# Shaping a minibinder against a Dyadobacter histidine kinase

The target is a histidine kinase from Dyadobacter, or possibly a single domain of it.

Target sequence: MEFIIIDDSVFDLFTQEKLLLKSGLASSVLTFSSAELAEEYLVQQSHEMPETVILLDLQMPGLNGFQFAEHYGLLPAGVRNRIRLFMISSTVDPNDFAEAESNPFIIRLLPKPLDLVLLRSLLQA

The starting binder has 63 residues: LSARQRSQVERARQLMGVMDDLTPEERALFEEGERLYAAGRLDEAAEPYFEASRLVIEGEAAQ

The two are predicted to dock like this:
């Protein structure tokens, strides 16, 4: 499974990449320190991209996670059909859960630290 | 202990759990954090965990 991690936190990018690779859940990981960089990558992709999981941080300077998810919805459906999008947050806020649930492209808002048991179960559903 | 600090501590412990090797300095800092964590002094544990994590990340970036 290919993973993309979008997070402005160097510590979270590094830790989540190591966790995903060590567990064997990810075969490769791409990291982006901003939503803008990740968008530049995704607009170059086609329907031939590998099946990919995106872990998207909510709280980022510039484009935040919800703004990224809005722009993500404008990608060609052929690209989006290859991707499962999860949002990740270090804080628990009922308004954020409600907003994530209202977005048709976000599968789930998950807390930090990343729970691989939960993530693996969601990917198998 | 704030939710933010608790999250930082738990993320640092997660990093420690996935590292194959630690330098002596990194190990000493993680062990100090572990002692404080085990003693229930989580707010005090945050600093050694954060510093150990910073060294790990800087060491990996410098290779």
């Amino acid at each position: 499974m290919e993973f993309i991690i979008i997070d402005d936190s160097v510590f979270d990018l590094f830790t989540q990449e190591k966790l995903l690779l060590k567990s064997g859940l990810a075969s490769s990981v791409l990291t982006f320190s901003s939503a803008e960089l990740a968008e530049e990558y995704l607009v170059q992709q086609s329907h031939e991209m590998p099946e990919t999981v995106i872990l998207l941080d909510l709280q980022m300077p510039g484009l935040n996670g919800f703004q990224f998810a809005e722009h993500y919805g404008l990608l060609p459906a052929g690209v989006r059909n290859r991707i499962r999008l999860f949002m990740i947050s270090s804080t628990v806020d009922p308004n954020d859960f409600a907003e994530a649930e209202s977005n048709p492209f976000i599968i789930r808002l998950l807390p930090k630290p990343l729970d691989l048991v939960l993530l693996r179960s969601l990917l198998q559903a | 202990l704030s939710a933010r600090q608790r999250s930082q501590v738990e993320r640092a412990r997660q990093l420690m759990g996935v590292m194959d090797d630690l330098t002596p300095e990194e190990r000493a800092l993680f062990e100090e954090g572990e002692r404080l964590y085990a003693a229930g002094r989580l707010d005090e544990a945050a600093e050694p965990y954060f510093e150990a994590s910073r060294l790990v990340i800087e060491g990996e970036a410098a290779q």

The site is a target helix bearing Phe11, Asp12, Phe14, Thr15, Lys18, Leu19 and Lys22, beside a loop containing Lys112, Pro113 and Leu114. The binder meets this mix of hydrophobic and charged groups with its first and third helices.

All structures and binding changes here are computed predictions for each variant, not measurements. Each design makes one edit to the baseline, the best binder so far.

## Along the target helix

Changing arginine 11 to histidine, in the binder's first helix, is predicted to impair binding. Arginine forms a salt bridge with target Asp12 and lies against Lys112 and Pro113, whereas the histidine design cannot be placed reliably. A shorter, mostly uncharged ring may fit this space poorly.

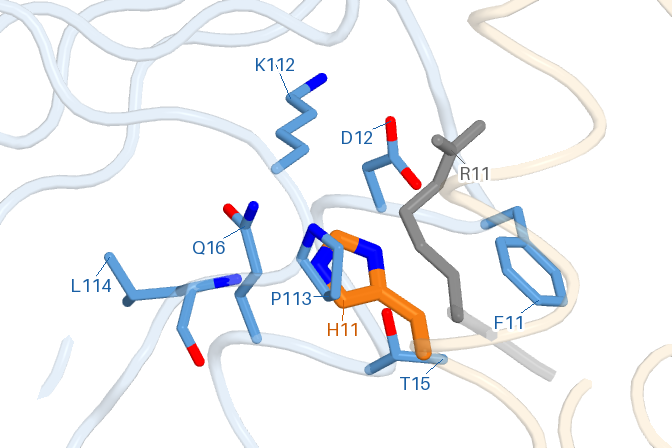
Arginine 11 (gray) to histidine (orange), with target residues including Asp12, Lys112 and Pro113 in blue. Here and below, any dashes link polar atoms that lie close in one sampled model; the discussion ignores those that don't recur across predictions.

Valine 18 to glutamine, farther along that helix, ranks worse. Valine touches target Leu19; with glutamine, no dependable binding arrangement emerges. A polar amide is probably a poorer partner for leucine.

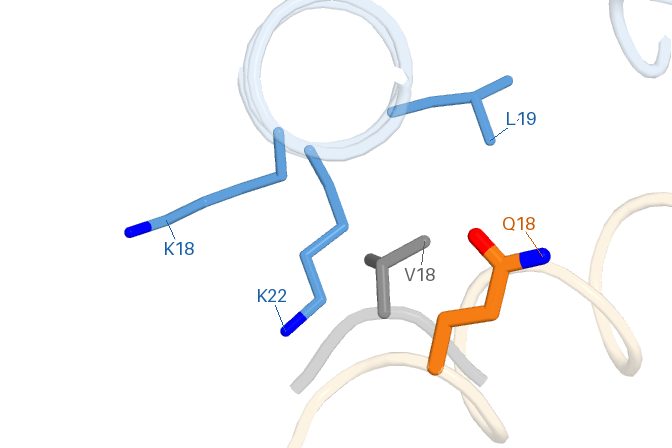
Valine 18 to glutamine, overlaid on the earlier design's pose, with target Lys18, Leu19 and Lys22.

In the third helix, glutamate 60 to methionine is disfavored by the calculation. Glutamate rests against target Phe14. Methionine might seem suited to an aromatic neighbor, but the new complex is too uncertain to explain the setback.

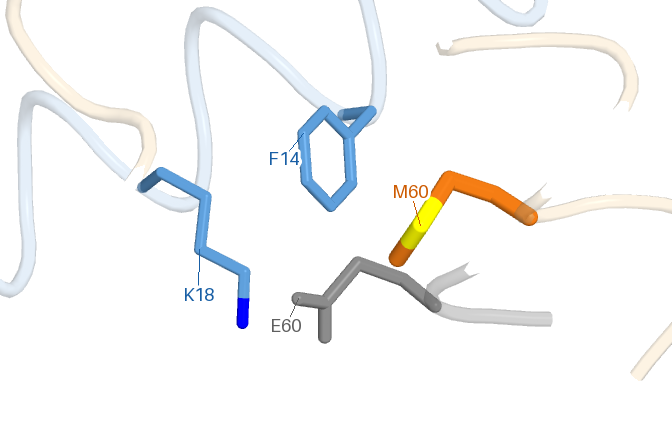
Glutamate 60 to methionine, with target Phe14 and Lys18.

Serine 53 to valine, also in the third helix, is predicted to stabilize the complex greatly and becomes the baseline. Both side chains touch target Phe11, but valine replaces a hydroxyl with a branched hydrocarbon surface that probably suits the ring better.

The first helix's contacts change too. Binder Ser7 now meets target Lys112, and binder Gln8 touches target Phe11 and hydrogen-bonds to Asp12. Binder Arg11 gives up its salt bridge with target Asp12 and its packing against Asp12 and Lys112. A small edit can thus reorganize contacts well beyond itself.

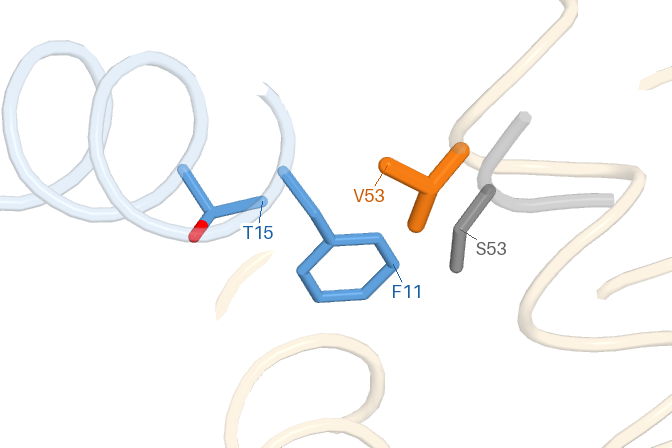
Serine 53 to valine, with target Phe11 and Thr15.

Glutamate 60 to tyrosine ranks about level with this baseline, so glutamate stays. Here glutamate touches target Phe14 and forms a salt bridge with Lys18. Tyrosine lies against both, perhaps making up in packing for the lost charge pair.

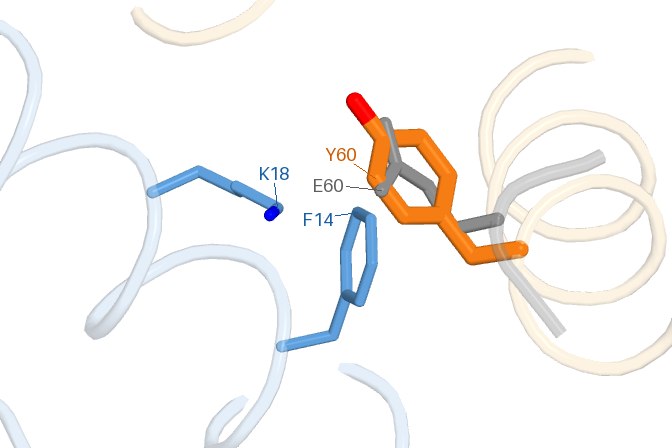
Glutamate 60 to tyrosine, with target Phe14 and Lys18.

## The contact face of the binder's first helix

Glutamine 8 to glutamate is expected to give a much weaker binder. Glutamine hydrogen-bonds to target Ser9 and Asp12 and touches Phe11, while the edited binder has no trustworthy placement. Glutamate has nearly the same shape, but it lacks the amide's hydrogen-bond donor and is probably repelled by Asp12.

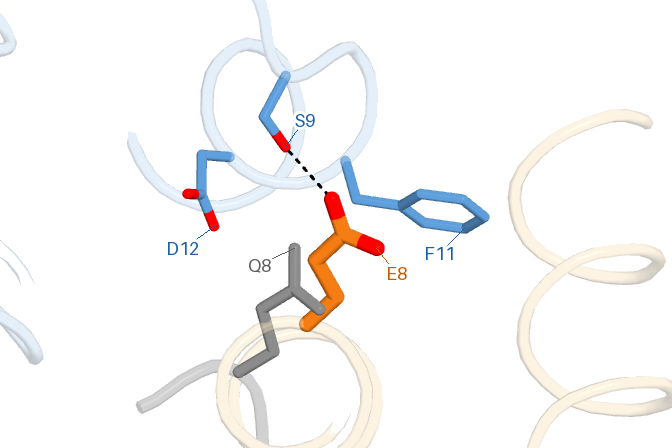
Glutamine 8 to glutamate, with target Ser9, Phe11 and Asp12.

The calculation strongly disfavors arginine 11 to lysine. In this baseline, arginine lies along target Phe11, Thr15, Gln16 and Leu19, hydrogen-bonding to Thr15, Gln16 and the backbone of Asp12. Lysine instead forms a salt bridge with Asp12 and sits against target Lys112 and Pro113, while binder Gln8 loses its bond to Asp12. The lost hydrogen bonds and the nearby positive charge of Lys112 plausibly outweigh the new bridge.

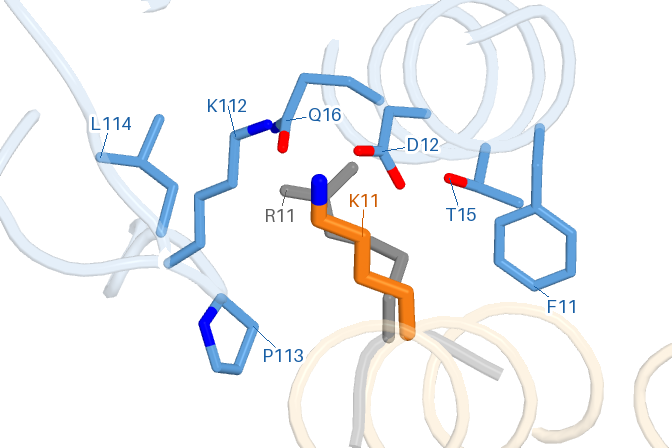
Arginine 11 to lysine, with target residues including Asp12, Thr15, Gln16 and Lys112.

Valine 18 to tryptophan ranks far worse. Tryptophan keeps valine's contacts with target Leu19 and Lys22 and adds Ser23, and binder Leu15 gains target Thr15 and Leu19. These gains do not explain the outcome, though the bulky ring may be hard to accommodate.

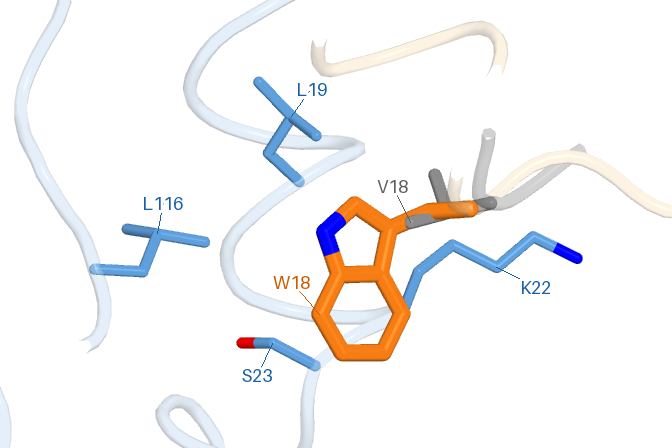
Valine 18 to tryptophan, with target Leu19, Lys22, Ser23 and Leu116.

Glutamine 8 to tyrosine is predicted to destabilize the complex severely, leaving the binder's position uncertain. A large, rigid ring probably cannot reproduce the amide's hydrogen bonds to target Ser9 and Asp12.

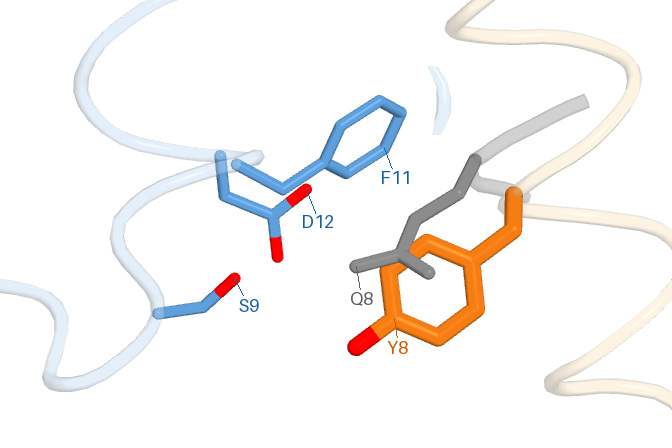
Glutamine 8 to tyrosine, with target Ser9, Phe11 and Asp12.

With leucine 15 changed to lysine, a far weaker binder is expected. Leucine rests against target Lys18, so the edit would put like charges side by side. Repulsion is a reasonable guess, although the new design yields no reliable geometry to confirm it.

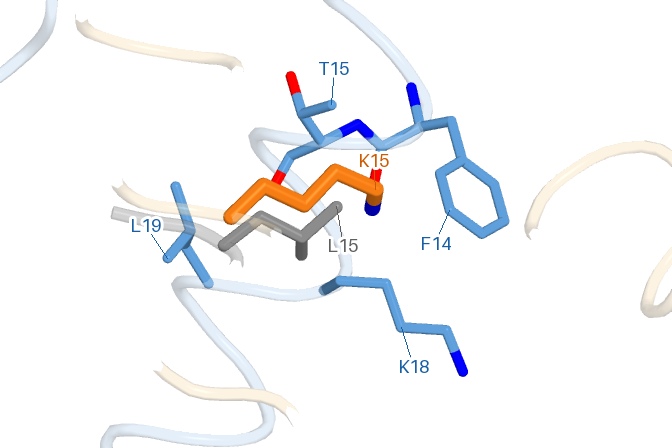
Leucine 15 to lysine, overlaid on the earlier design's pose, with target Phe14, Thr15, Lys18 and Leu19.

Arginine 11 to methionine is predicted to improve binding greatly, and it joins Val53 in the baseline. In place of arginine's hydrogen bonds along the target helix, methionine nestles among target Phe11, Asp12, Lys112 and Pro113. Binder Leu15 also gains contact with target Phe14 and Thr15. Lysine reaches much the same spot but brings a positive charge, and histidine, tried on the starting binder, is stiffer and more polar. The comparison suggests that a flexible, neutral, hydrophobic chain fits best.

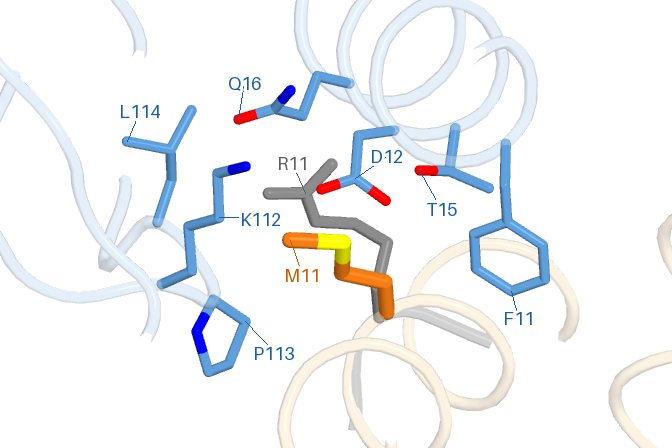
Arginine 11 to methionine, with target residues including Phe11, Asp12, Lys112 and Pro113.

## The rim and the patch around target Phe14

Glycine 17 to alanine, in the first helix, leaves predicted binding essentially unchanged and is not kept. Neither residue makes lasting contact with the target. Binder Gln8 picks up a hydrogen bond to target Ser9, with no evident benefit.

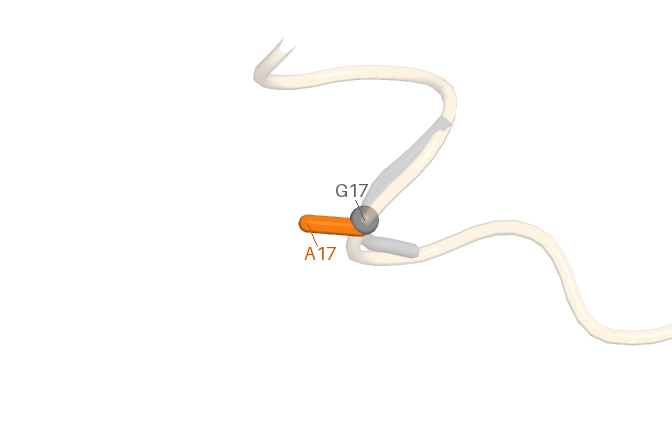
Glycine 17 to alanine, with no target residue near enough to draw.

Glutamate 60 to arginine is neither favored nor disfavored by the calculation, and the baseline stands. Contact with target Phe14 survives, while the salt bridge to Lys18 disappears. Since even reversing the charge is tolerated, that bridge probably contributes little.

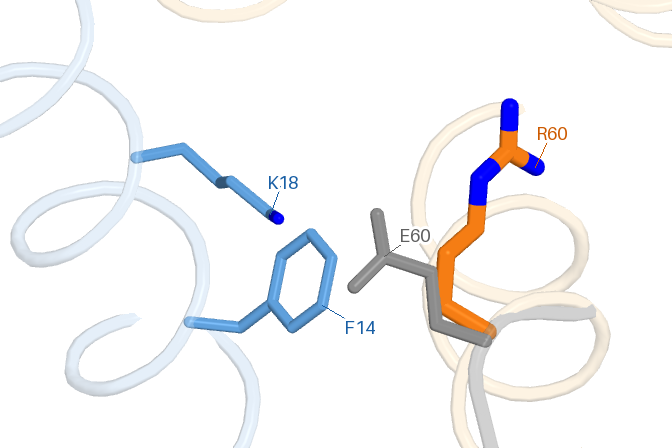
Glutamate 60 to arginine, with target Phe14 and Lys18.

Next door in the third helix, glycine 59 to serine ranks about the same and is set aside. Neither residue engages the target consistently, so the added hydroxyl presumably finds no partner there.

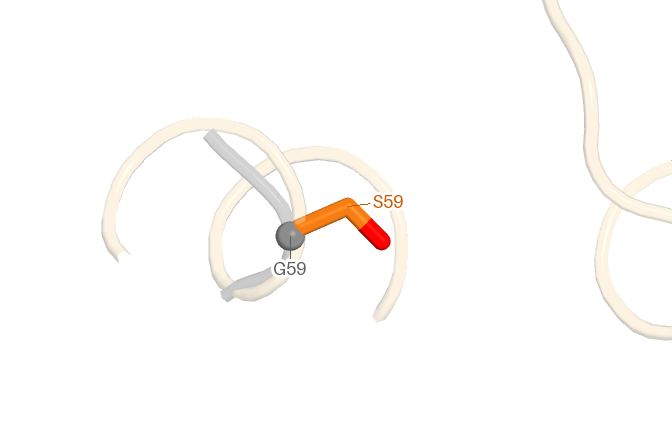
Glycine 59 to serine, with no target residue near enough to draw.

Valine 56 to aspartate is predicted to impair binding sharply. Both residues touch target Phe14, but holding a carboxylate against a nonpolar ring probably costs it favorable contact with water. Binder Leu15 also loses Phe14, and binder Met11 trades target Lys112 for Gln16. A new salt bridge from binder Asp21 to target Lys22 and contact between binder Val53 and target Thr15 do not compensate.

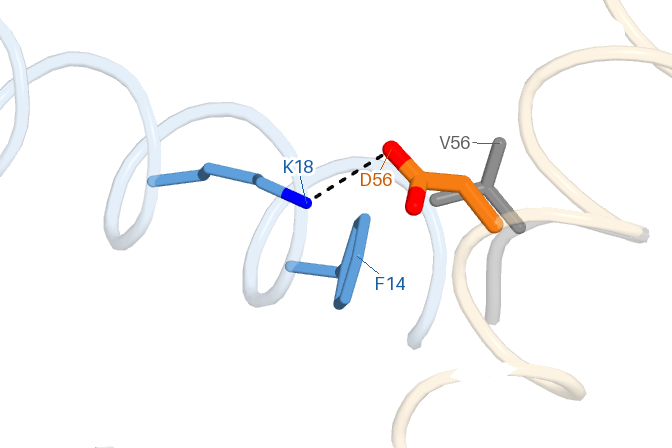
Valine 56 to aspartate, with target Phe14 and Lys18.

## Where the first helix meets target Leu19 and Phe11

Valine 18 to leucine is heavily disfavored by the calculation. Both touch target Leu19 and Lys22, and new hydrogen bonds join binder Arg4 to the backbone of target Gln59 and binder Gln8 to target Ser9. The contacts offer no clear cause. Taken with glutamine and tryptophan, the result hints that this position prefers valine's compact shape.

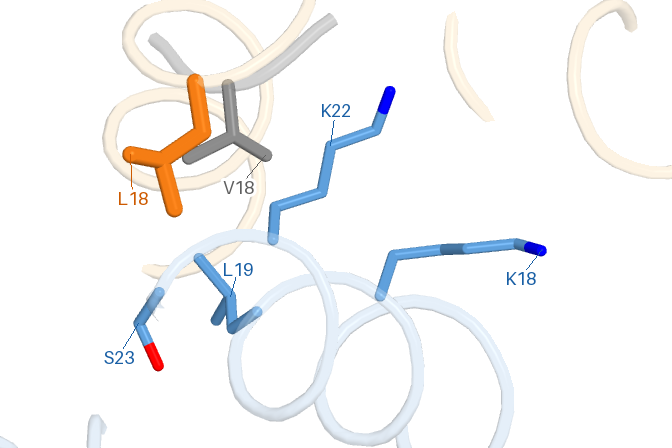
Valine 18 to leucine, with target Lys18, Leu19, Lys22 and Ser23.

Trimming glutamine 8 to alanine gives a design expected to bind much more weakly. Alanine still touches target Phe11, and binder Met11 gains target Gln16, but the hydrogen bond to target Asp12 is gone. Every replacement tried here removes the amide, which points to its hydrogen bonding as the valuable feature.

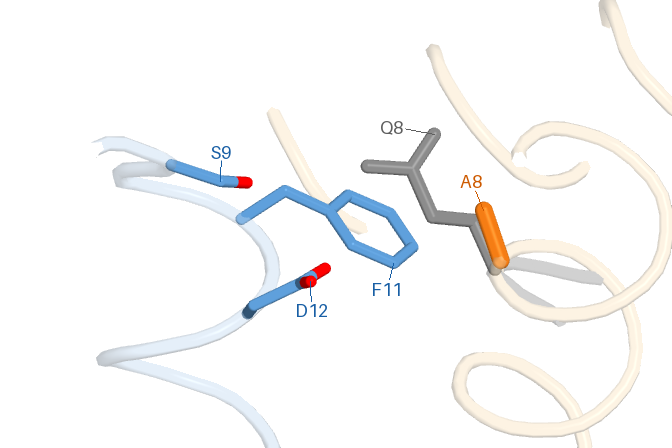
Glutamine 8 to alanine, with target Ser9, Phe11 and Asp12.

Alanine 12 to valine ranks far worse. Alanine only grazes target Phe11, whereas valine sits against it. Binder Met11 trades target Lys112 for Gln16 and binder Val53 gains target Thr15, while binder Leu15 and Ile57 lose target Phe14 and Val10, respectively. The extra bulk may nudge both helices out of their better fit.

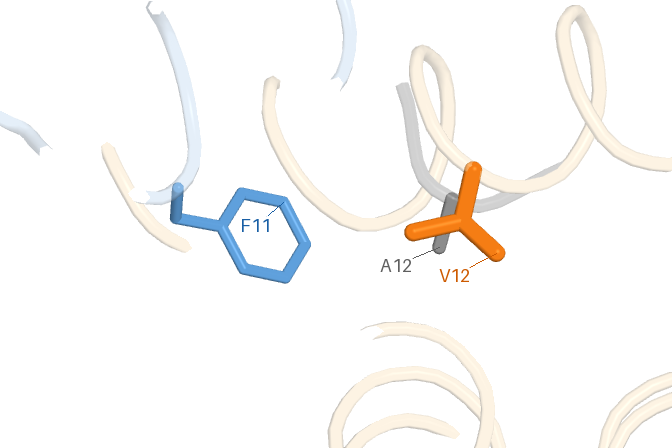
Alanine 12 to valine, with target Phe11.

## The interface as a whole

The best design carries serine 53 to valine and arginine 11 to methionine. It ranks far better than the starting binder, and its interface is predicted with confidence.

Final sequence: LSARQRSQVEMARQLMGVMDDLTPEERALFEEGERLYAAGRLDEAAEPYFEAVRLVIEGEAAQ

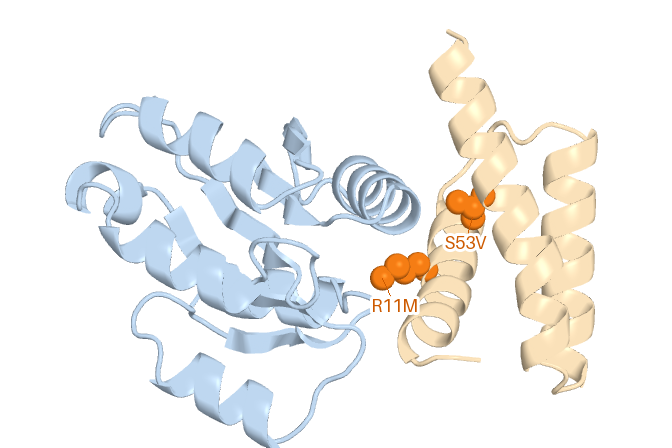
The final complex, with the target in pale blue, the binder in pale orange and the changed side chains, Met11 and Val53, as orange spheres.

The predictions favor a closely fitted hydrophobic surface over the target's two interface phenylalanines. Binder Phe50 and Val53 cover target Phe11, while binder Leu15, Val56 and Ile57 cover target Phe14. At binder position 11, a flexible nonpolar chain spanning the target's helix and loop does best. Small side chains are preferred at binder positions 12 and 18, alanine and valine respectively.

Among polar contacts, the predictions favor a glutamine at binder position 8, bonded to target Asp12. Binder Arg4, Ser7 and Gln14 also pair with target Asp8, Ser90 and the Leu114 backbone, respectively, though no edit tests them. Binder positions 17 and 59 tolerate the small changes tried, and position 60 accepts tyrosine or arginine, although methionine there is disfavored in the starting binder.

The calculations argue against a positive charge at binder position 15, a negative charge at 56, lysine or histidine at 11, losing the amide at 8, and adding bulk at 12 or 18, even when that bulk creates new contacts.